# A nanobody against a Cytophagales carrier domain

The surface this nanobody covers is a patch of hydrophobic helical side chains, bordered by loops with several acidic residues. It belongs to a carrier domain-containing protein from Cytophagales. Every structure here is predicted, and the verdicts on binding are computed from those structures rather than measured.

Target: MITHKTNSLRQNIAQLIQQQKGIRTSRILTQSFEQLGFDLVDLIDIILAVEHKFEVTIPDEVPLNSVDDFVSFIKGEGAAAPLAVH

Starting binder: EVQLVESGGGLVQPGGSLRLSCAASGYTLSDMQGGWYRQAPGKGREFVAAIKDEDGPQYADSVKGRFTISRDNSKNTVYLQMNSLRAEDTAVYYCAAVLNRFRLLYYWGQGTQVTVSS

Modelled complex:
Amino acid sequence: MITHKTNSLRQNIAQLIQQQKGIRTSRILTQSFEQLGFDLVDLIDIILAVEHKFEVTIPDEVPLNSVDDFVSFIKGEGAAAPLAVH
Amino acid sequence: EVQLVESGGGLVQPGGSLRLSCAASGYTLSDMQGGWYRQAPGKGREFVAAIKDEDGPQYADSVKGRFTISRDNSKNTVYLQMNSLRAEDTAVYYCAAVLNRFRLLYYWGQGTQVTVSS
Repeated sequence: MITHKTNSLRQNIAQLIQQQKGIRTSRILTQSFEQLGFDLVDLIDIILAVEHKFEVTIPDEVPLNSVDDFVSFIKGEGAAAPLAVH
Repeated sequence: EVQLVESGGGLVQPGGSLRLSCAASGYTLSDMQGGWYRQAPGKGREFVAAIKDEDGPQYADSVKGRFTISRDNSKNTVYLQMNSLRAEDTAVYYCAAVLNRFRLLYYWGQGTQVTVSS
């Protein structure tokens, strides 16, 4: 029953973070990483895990304050228009 | 724009020492949490050490007692003192930083090679 819609992606990322940090997905889906108390090591761990699982590279300066920011990045990567071509 | 530049890598014999530096520009390290990660050939990046605001430093178990992370805010630089180096410490060492936890922007340096070989 898993789909590739935004909600399905959001749940997959939340489950990945739960596996990395041991926090319930209900908290991950409703709270920011600041509210969850993440520090540098926590954030880098989940960035590397997301990059590995979804085979993406998240560039520097992408703001990552919640699961939704990961969702936005991954969806934007797949749907990016050819902006400022130039 | 924030840039992190690592230096201090090189070739060293087992038991030797190296000091890595990570100089930041475009932002003040005192407002960032900084750390070191490393990547050996064929492996993913792994945590080495982190320096946090008022908490003490954190180390991976494999480097505790041998490596020391420190910060010099007047030079906007994070250091990793590596002592008692072993062959398994061979890797590219990357400086990492997270700017302001409410905005959680992260940065990597370009990496500096550390090779421990007889």

Numbering runs sequentially along each chain, without an antibody numbering scheme. Each mutant is built from, and compared with, the reference: the best design so far. All swaps are in the binder.

## CDR3 along the helix and loop

Carrying Tyr106Val, the binder is predicted to bind better than the starting design. Tyr106 lies against the target's Ile44, Ile47, Ile58 and Leu64 and hydrogen-bonds to the backbone of Ile58 and Pro59. Valine keeps only Ile44 and Ile47 and adds Leu43, while the binder's Leu104 gains a backbone hydrogen bond with target Leu64. The smaller side chain may let CDR3 settle closer. This mutant becomes the reference.

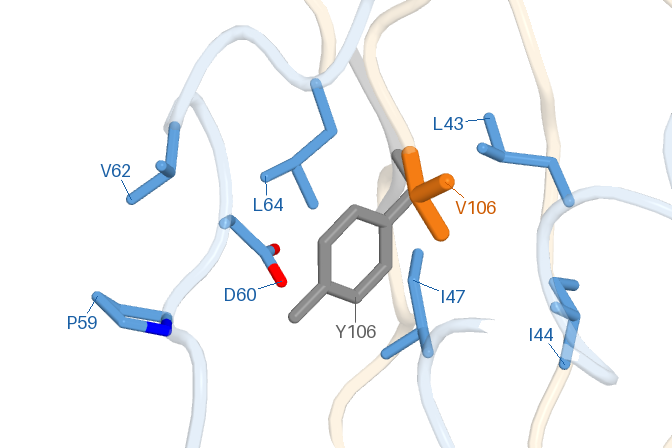
Tyr106Val near target Leu43, Ile44, Ile47 and Leu64, with the old side chain gray, the new one orange and target residues blue. Throughout, dashed lines are the polar contacts of just the one model drawn; only those that persist from model to model count as bonds in the text.

On this prediction, Asn100Thr in CDR3 would make little difference to binding. Neither side chain touches the target consistently, which probably explains the indifference. Asn100 stays.

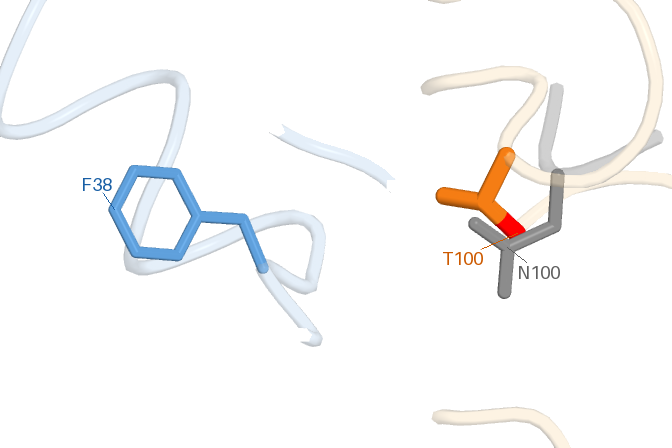
Asn100Thr with target Phe38.

The Leu105Trp mutant is expected to bind about as well as the reference. Leucine rests on Glu61 and Pro63 in the target's loop, and tryptophan also covers Val62. The binder's Asn100 gains a hydrogen bond to target Glu34, yet these additions bring no clear benefit, and the swap is dropped.

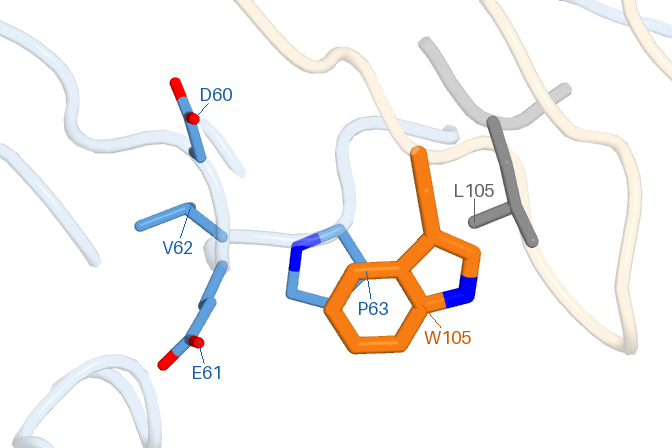
Leu105Trp beside target Glu61, Val62 and Pro63.

The mutant combining Leu104Ile and Leu105Tyr is a stronger predicted binder than the reference. Ile104 keeps the backbone bond with target Leu64 and replaces packing on Asn65 with a backbone hydrogen bond to it. Tyr105 spreads over target Glu61, Val62 and Pro63, and the binder's Tyr107 moves from Glu61 to Asp60. The pair may fit this loop more closely, though neither swap can be credited alone. Both are carried forward.

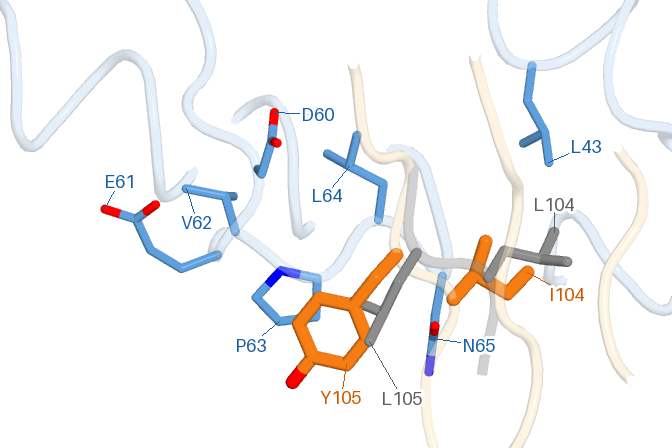
Leu104Ile and Leu105Tyr along target residues Asp60 to Asn65.

With Val98Gly in CDR3, modelled binding is greatly impaired. Valine sits on the target's Leu40 and Leu43, whereas the mutant has no reliably placed complex. Glycine probably leaves a hydrophobic gap and loosens the loop. Val98 is retained.

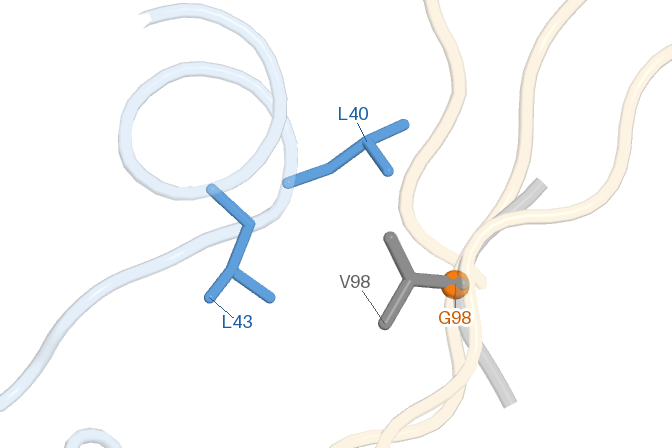
Val98Gly opposite target Leu40 and Leu43.

Together, Tyr105His and Tyr107Phe would weaken binding, according to the prediction. Histidine touches only target Pro63, giving up Glu61 and Val62, while Phe107 meets Asp60 as tyrosine does. Reduced coverage of the loop is a plausible cause, but the missing hydroxyl at 107 could also matter. Both tyrosines stay.

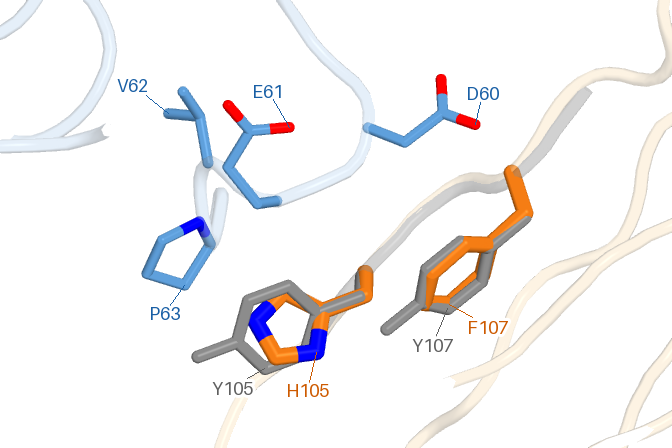
Tyr105His and Tyr107Phe beside target residues Asp60 to Pro63.

## CDR2 and CDR3 around the hydrophobic patch

In the Ala50Leu mutant, predicted binding is roughly preserved. Alanine in CDR2 only grazes the target's Leu40 and Val41, and leucine presses on both. The binder's Ala96 and Val106 pick up Leu40 and Leu43 respectively, but its Gln33 stops packing on Leu40. Gains and losses may cancel, and the reference stands.

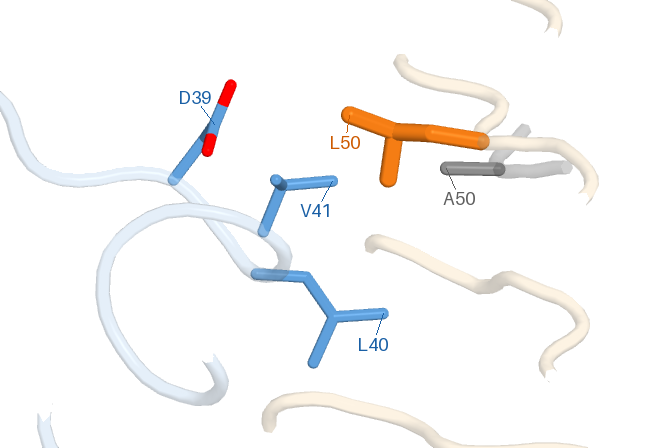
Ala50Leu facing target Asp39, Leu40 and Val41.

The mutant with Ala96Arg and Asn100Gln, both in CDR3, is computed to be much the weaker binder. In the reference, Ala96 brushes target Leu40 and Ile44, and Asn100 brushes Glu34. The mutant finds no dependable binding position. A long, charged arginine crowding hydrophobic residues is the likelier culprit, although the swaps are not tested separately. Neither is kept.

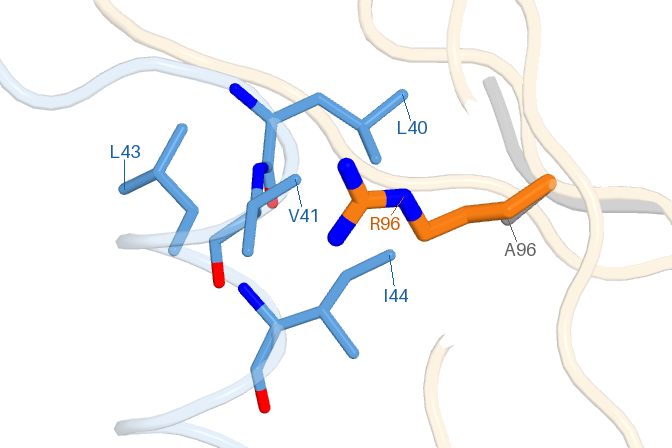
Ala96Arg, laid onto the earlier design's pose, near target Leu40, Val41, Leu43 and Ile44.

Carrying Ile104Phe and Val106Ser, the binder is essentially unchanged in predicted binding. Phe104 keeps both backbone bonds and reaches target Phe33, Glu34 and Leu43. Ser106 gives up Ile44 and Ile47 but forms a backbone bond with Glu61. Among smaller shifts, the binder's Tyr37 gains a hydrogen bond to target Asp45 and its Tyr105 loses Val62. Packing gained at one site may offset packing lost at another. The pair is set aside.

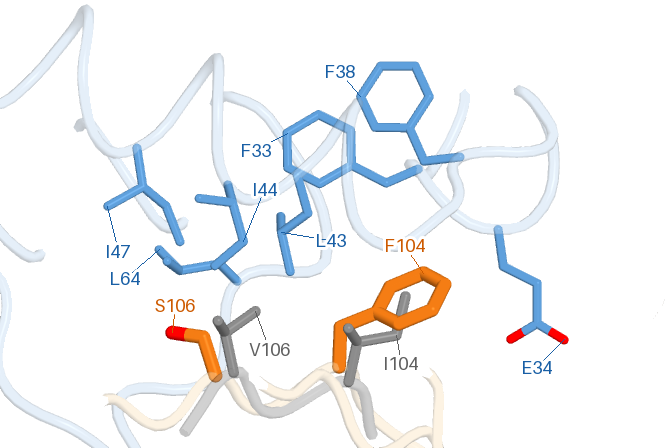
Ile104Phe and Val106Ser with target Phe33, Glu34, Leu43, Ile44 and Ile47.

## CDR1 and CDR3 near the target's Leu40

On this prediction, Gln33Leu with Ile104Leu would make binding far weaker. Gln33, in CDR1, both touches target Leu40 and hydrogen-bonds to its backbone, and leucine can only touch it. Leu104 keeps its backbone bonds and adds packing on target Phe33, Leu43 and Leu64. The lost hydrogen bond is a suspect, but the contacts hardly explain so large a fall. Both swaps are discarded.

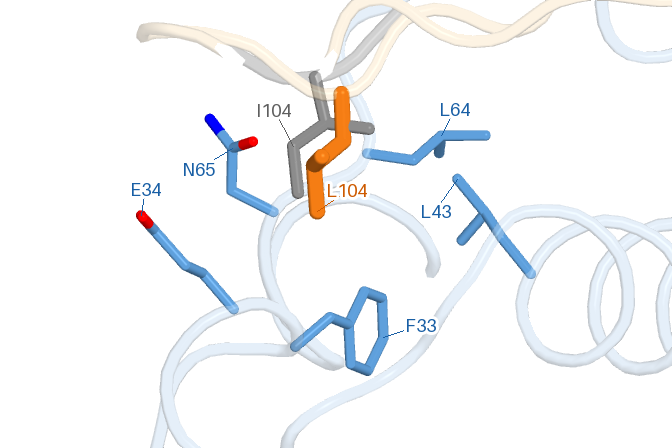
Ile104Leu among target Phe33, Glu34, Leu43, Leu64 and Asn65.

With Gln33Leu alone, predicted binding is diminished. Packing on target Leu40 again survives without the hydrogen bond, suggesting that the glutamine amide matters. The drop is smaller than for the double mutant, so Leu104 seems to add a cost in that setting. Gln33 stays.

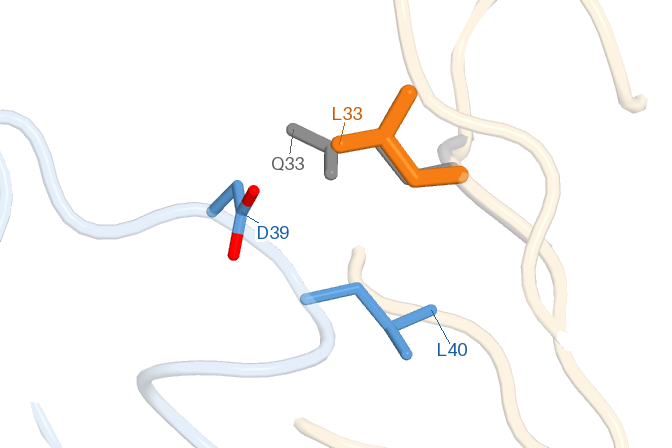
Gln33Leu beside target Asp39 and Leu40.

The Val98Leu mutant is expected to bind more strongly than the reference. Leucine keeps valine's contacts with target Leu40 and Leu43 and extends to Asp39, while the binder's Val106 gains Leu43. Taken with the glycine result, this suggests a space that rewards hydrophobic filling. This mutant is the new reference.

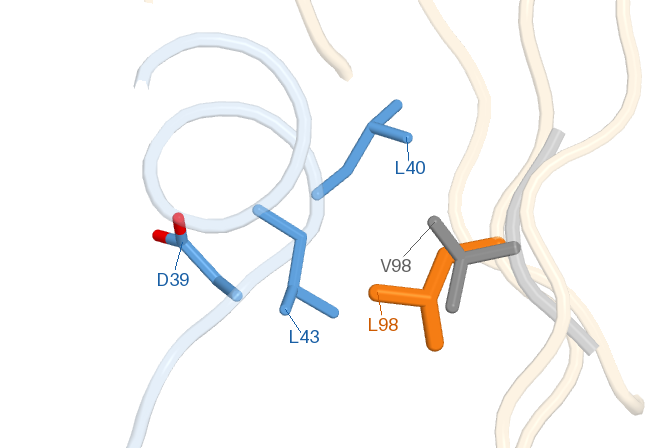
Val98Leu against target Asp39, Leu40 and Leu43.

Carrying Gly34Val in CDR1, the binder improves in modelled binding. Both residues only skim target Leu40, and the binder's Val106 loses its Leu43 contact, so the contacts do not account for the gain. Valine might steady the nanobody's own structure. The swap is kept.

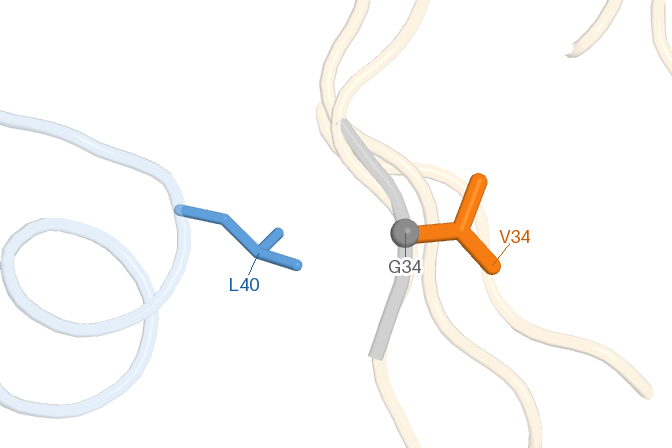
Gly34Val near target Leu40.

## CDR2 and CDR3 at the edges of the patch

Lys52Leu with Arg103Ser would strengthen binding, by this prediction. In CDR2, Lys52 forms a salt bridge with target Asp39. Leucine gives that up, still touches Asp39 and adds Val41. In CDR3, Arg103 leans on target Pro63, whereas serine hydrogen-bonds to Asn65. Either swap could drive the gain, but the salt bridge appears dispensable in this combination. Both enter the reference.

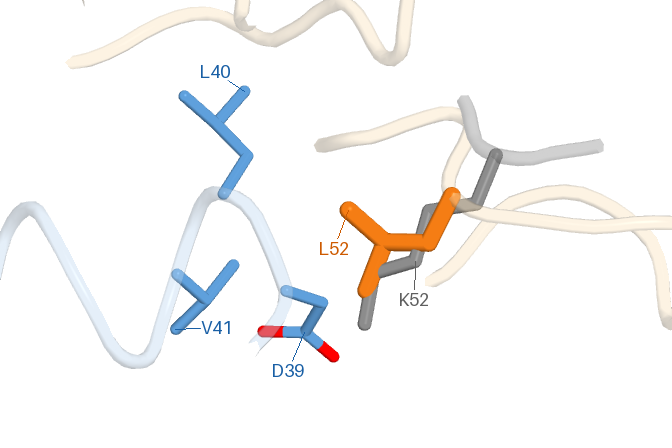
Lys52Leu next to target Asp39, Leu40 and Val41.

For the Ala50Pro mutant, computed binding is sharply diminished. Alanine's light touch on target Val41 disappears, the nanobody shifts position, and its Leu52 loses Val41 too. Since leucine is tolerated at 50 in an earlier design, the likely problem is proline distorting the backbone rather than added bulk. Ala50 remains.

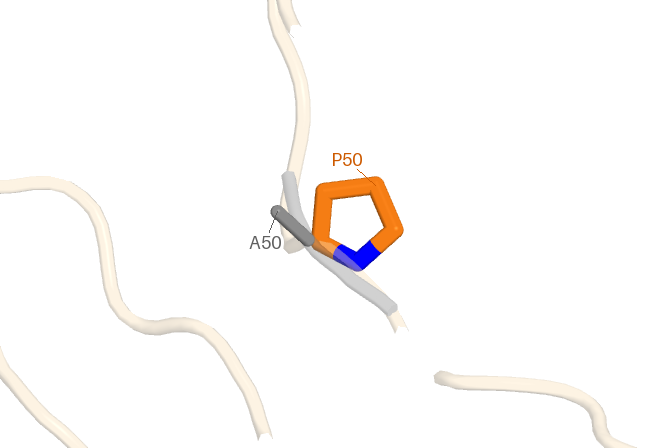
Ala50Pro, with the old binder laid onto the new pose and no target residue close enough to draw.

The Ile104Tyr mutant is a weaker predicted binder than the reference. Tyrosine keeps both backbone bonds, packs on target Phe33, Glu34 and Leu43, and hydrogen-bonds to the backbone of Phe38. The binder's Leu98 also gains contact with target Asp39, and its Asn100 a hydrogen bond to Glu34. These additions leave the decline unexplained, though fitting the ring may carry a cost. Ile104 stays.

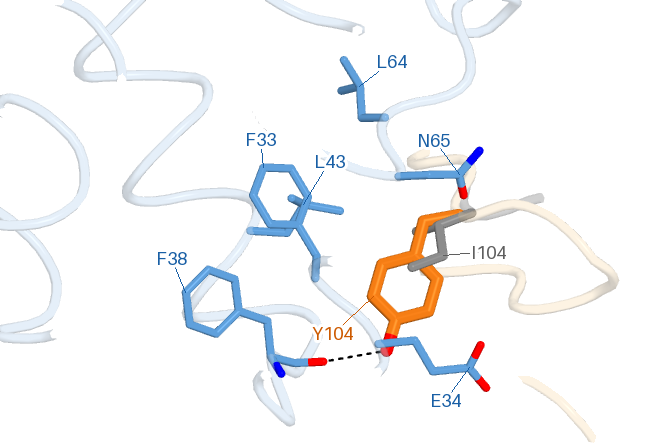
Ile104Tyr among target Phe33, Glu34, Phe38, Leu43, Leu64 and Asn65.

## The whole interface

The best design carries Gly34Val, Lys52Leu, Val98Leu, Arg103Ser, Leu104Ile, Leu105Tyr and Tyr106Val. It is predicted to bind far better than the start, with a confidently modelled interface.

Final binder: EVQLVESGGGLVQPGGSLRLSCAASGYTLSDMQVGWYRQAPGKGREFVAAILDEDGPQYADSVKGRFTISRDNSKNTVYLQMNSLRAEDTAVYYCAALLNRFSIYVYWGQGTQVTVSS

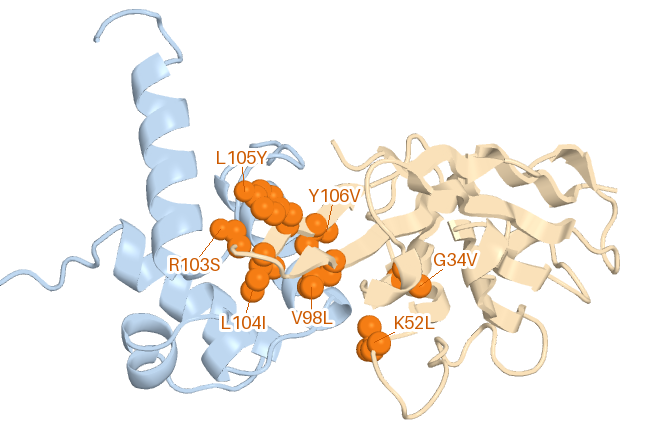
The whole final complex, with the target pale blue, the binder pale orange and side chains that differ from the start as orange spheres.

The predictions favor aliphatic side chains over the target's Leu40, Leu43, Ile44 and Ile47: leucine at binder position 98 and compact valine at 106. The binder's framework residues Tyr37, Phe47 and Trp108 complete the cover on target Val41 and Ile44. Gln33 supplies an amide for the backbone of target Leu40, and valine is preferred to glycine at binder position 34.

Along the target's loop from Asp60 to Asn65, the favored binder arrangement is Ile104 making backbone hydrogen bonds, with Tyr105 and Tyr107 resting on the surface. Ser103, bonded to target Asn65, and Leu52, on target Val41, are supported as a pair.

The predictions argue against glycine at binder position 98, proline at 50, leucine at 33, tyrosine at 104 and, less certainly, arginine at 96 and histidine at 105. They favor a close hydrophobic fit with well-placed backbone hydrogen bonds, and extra contacts alone are no assurance of a better design.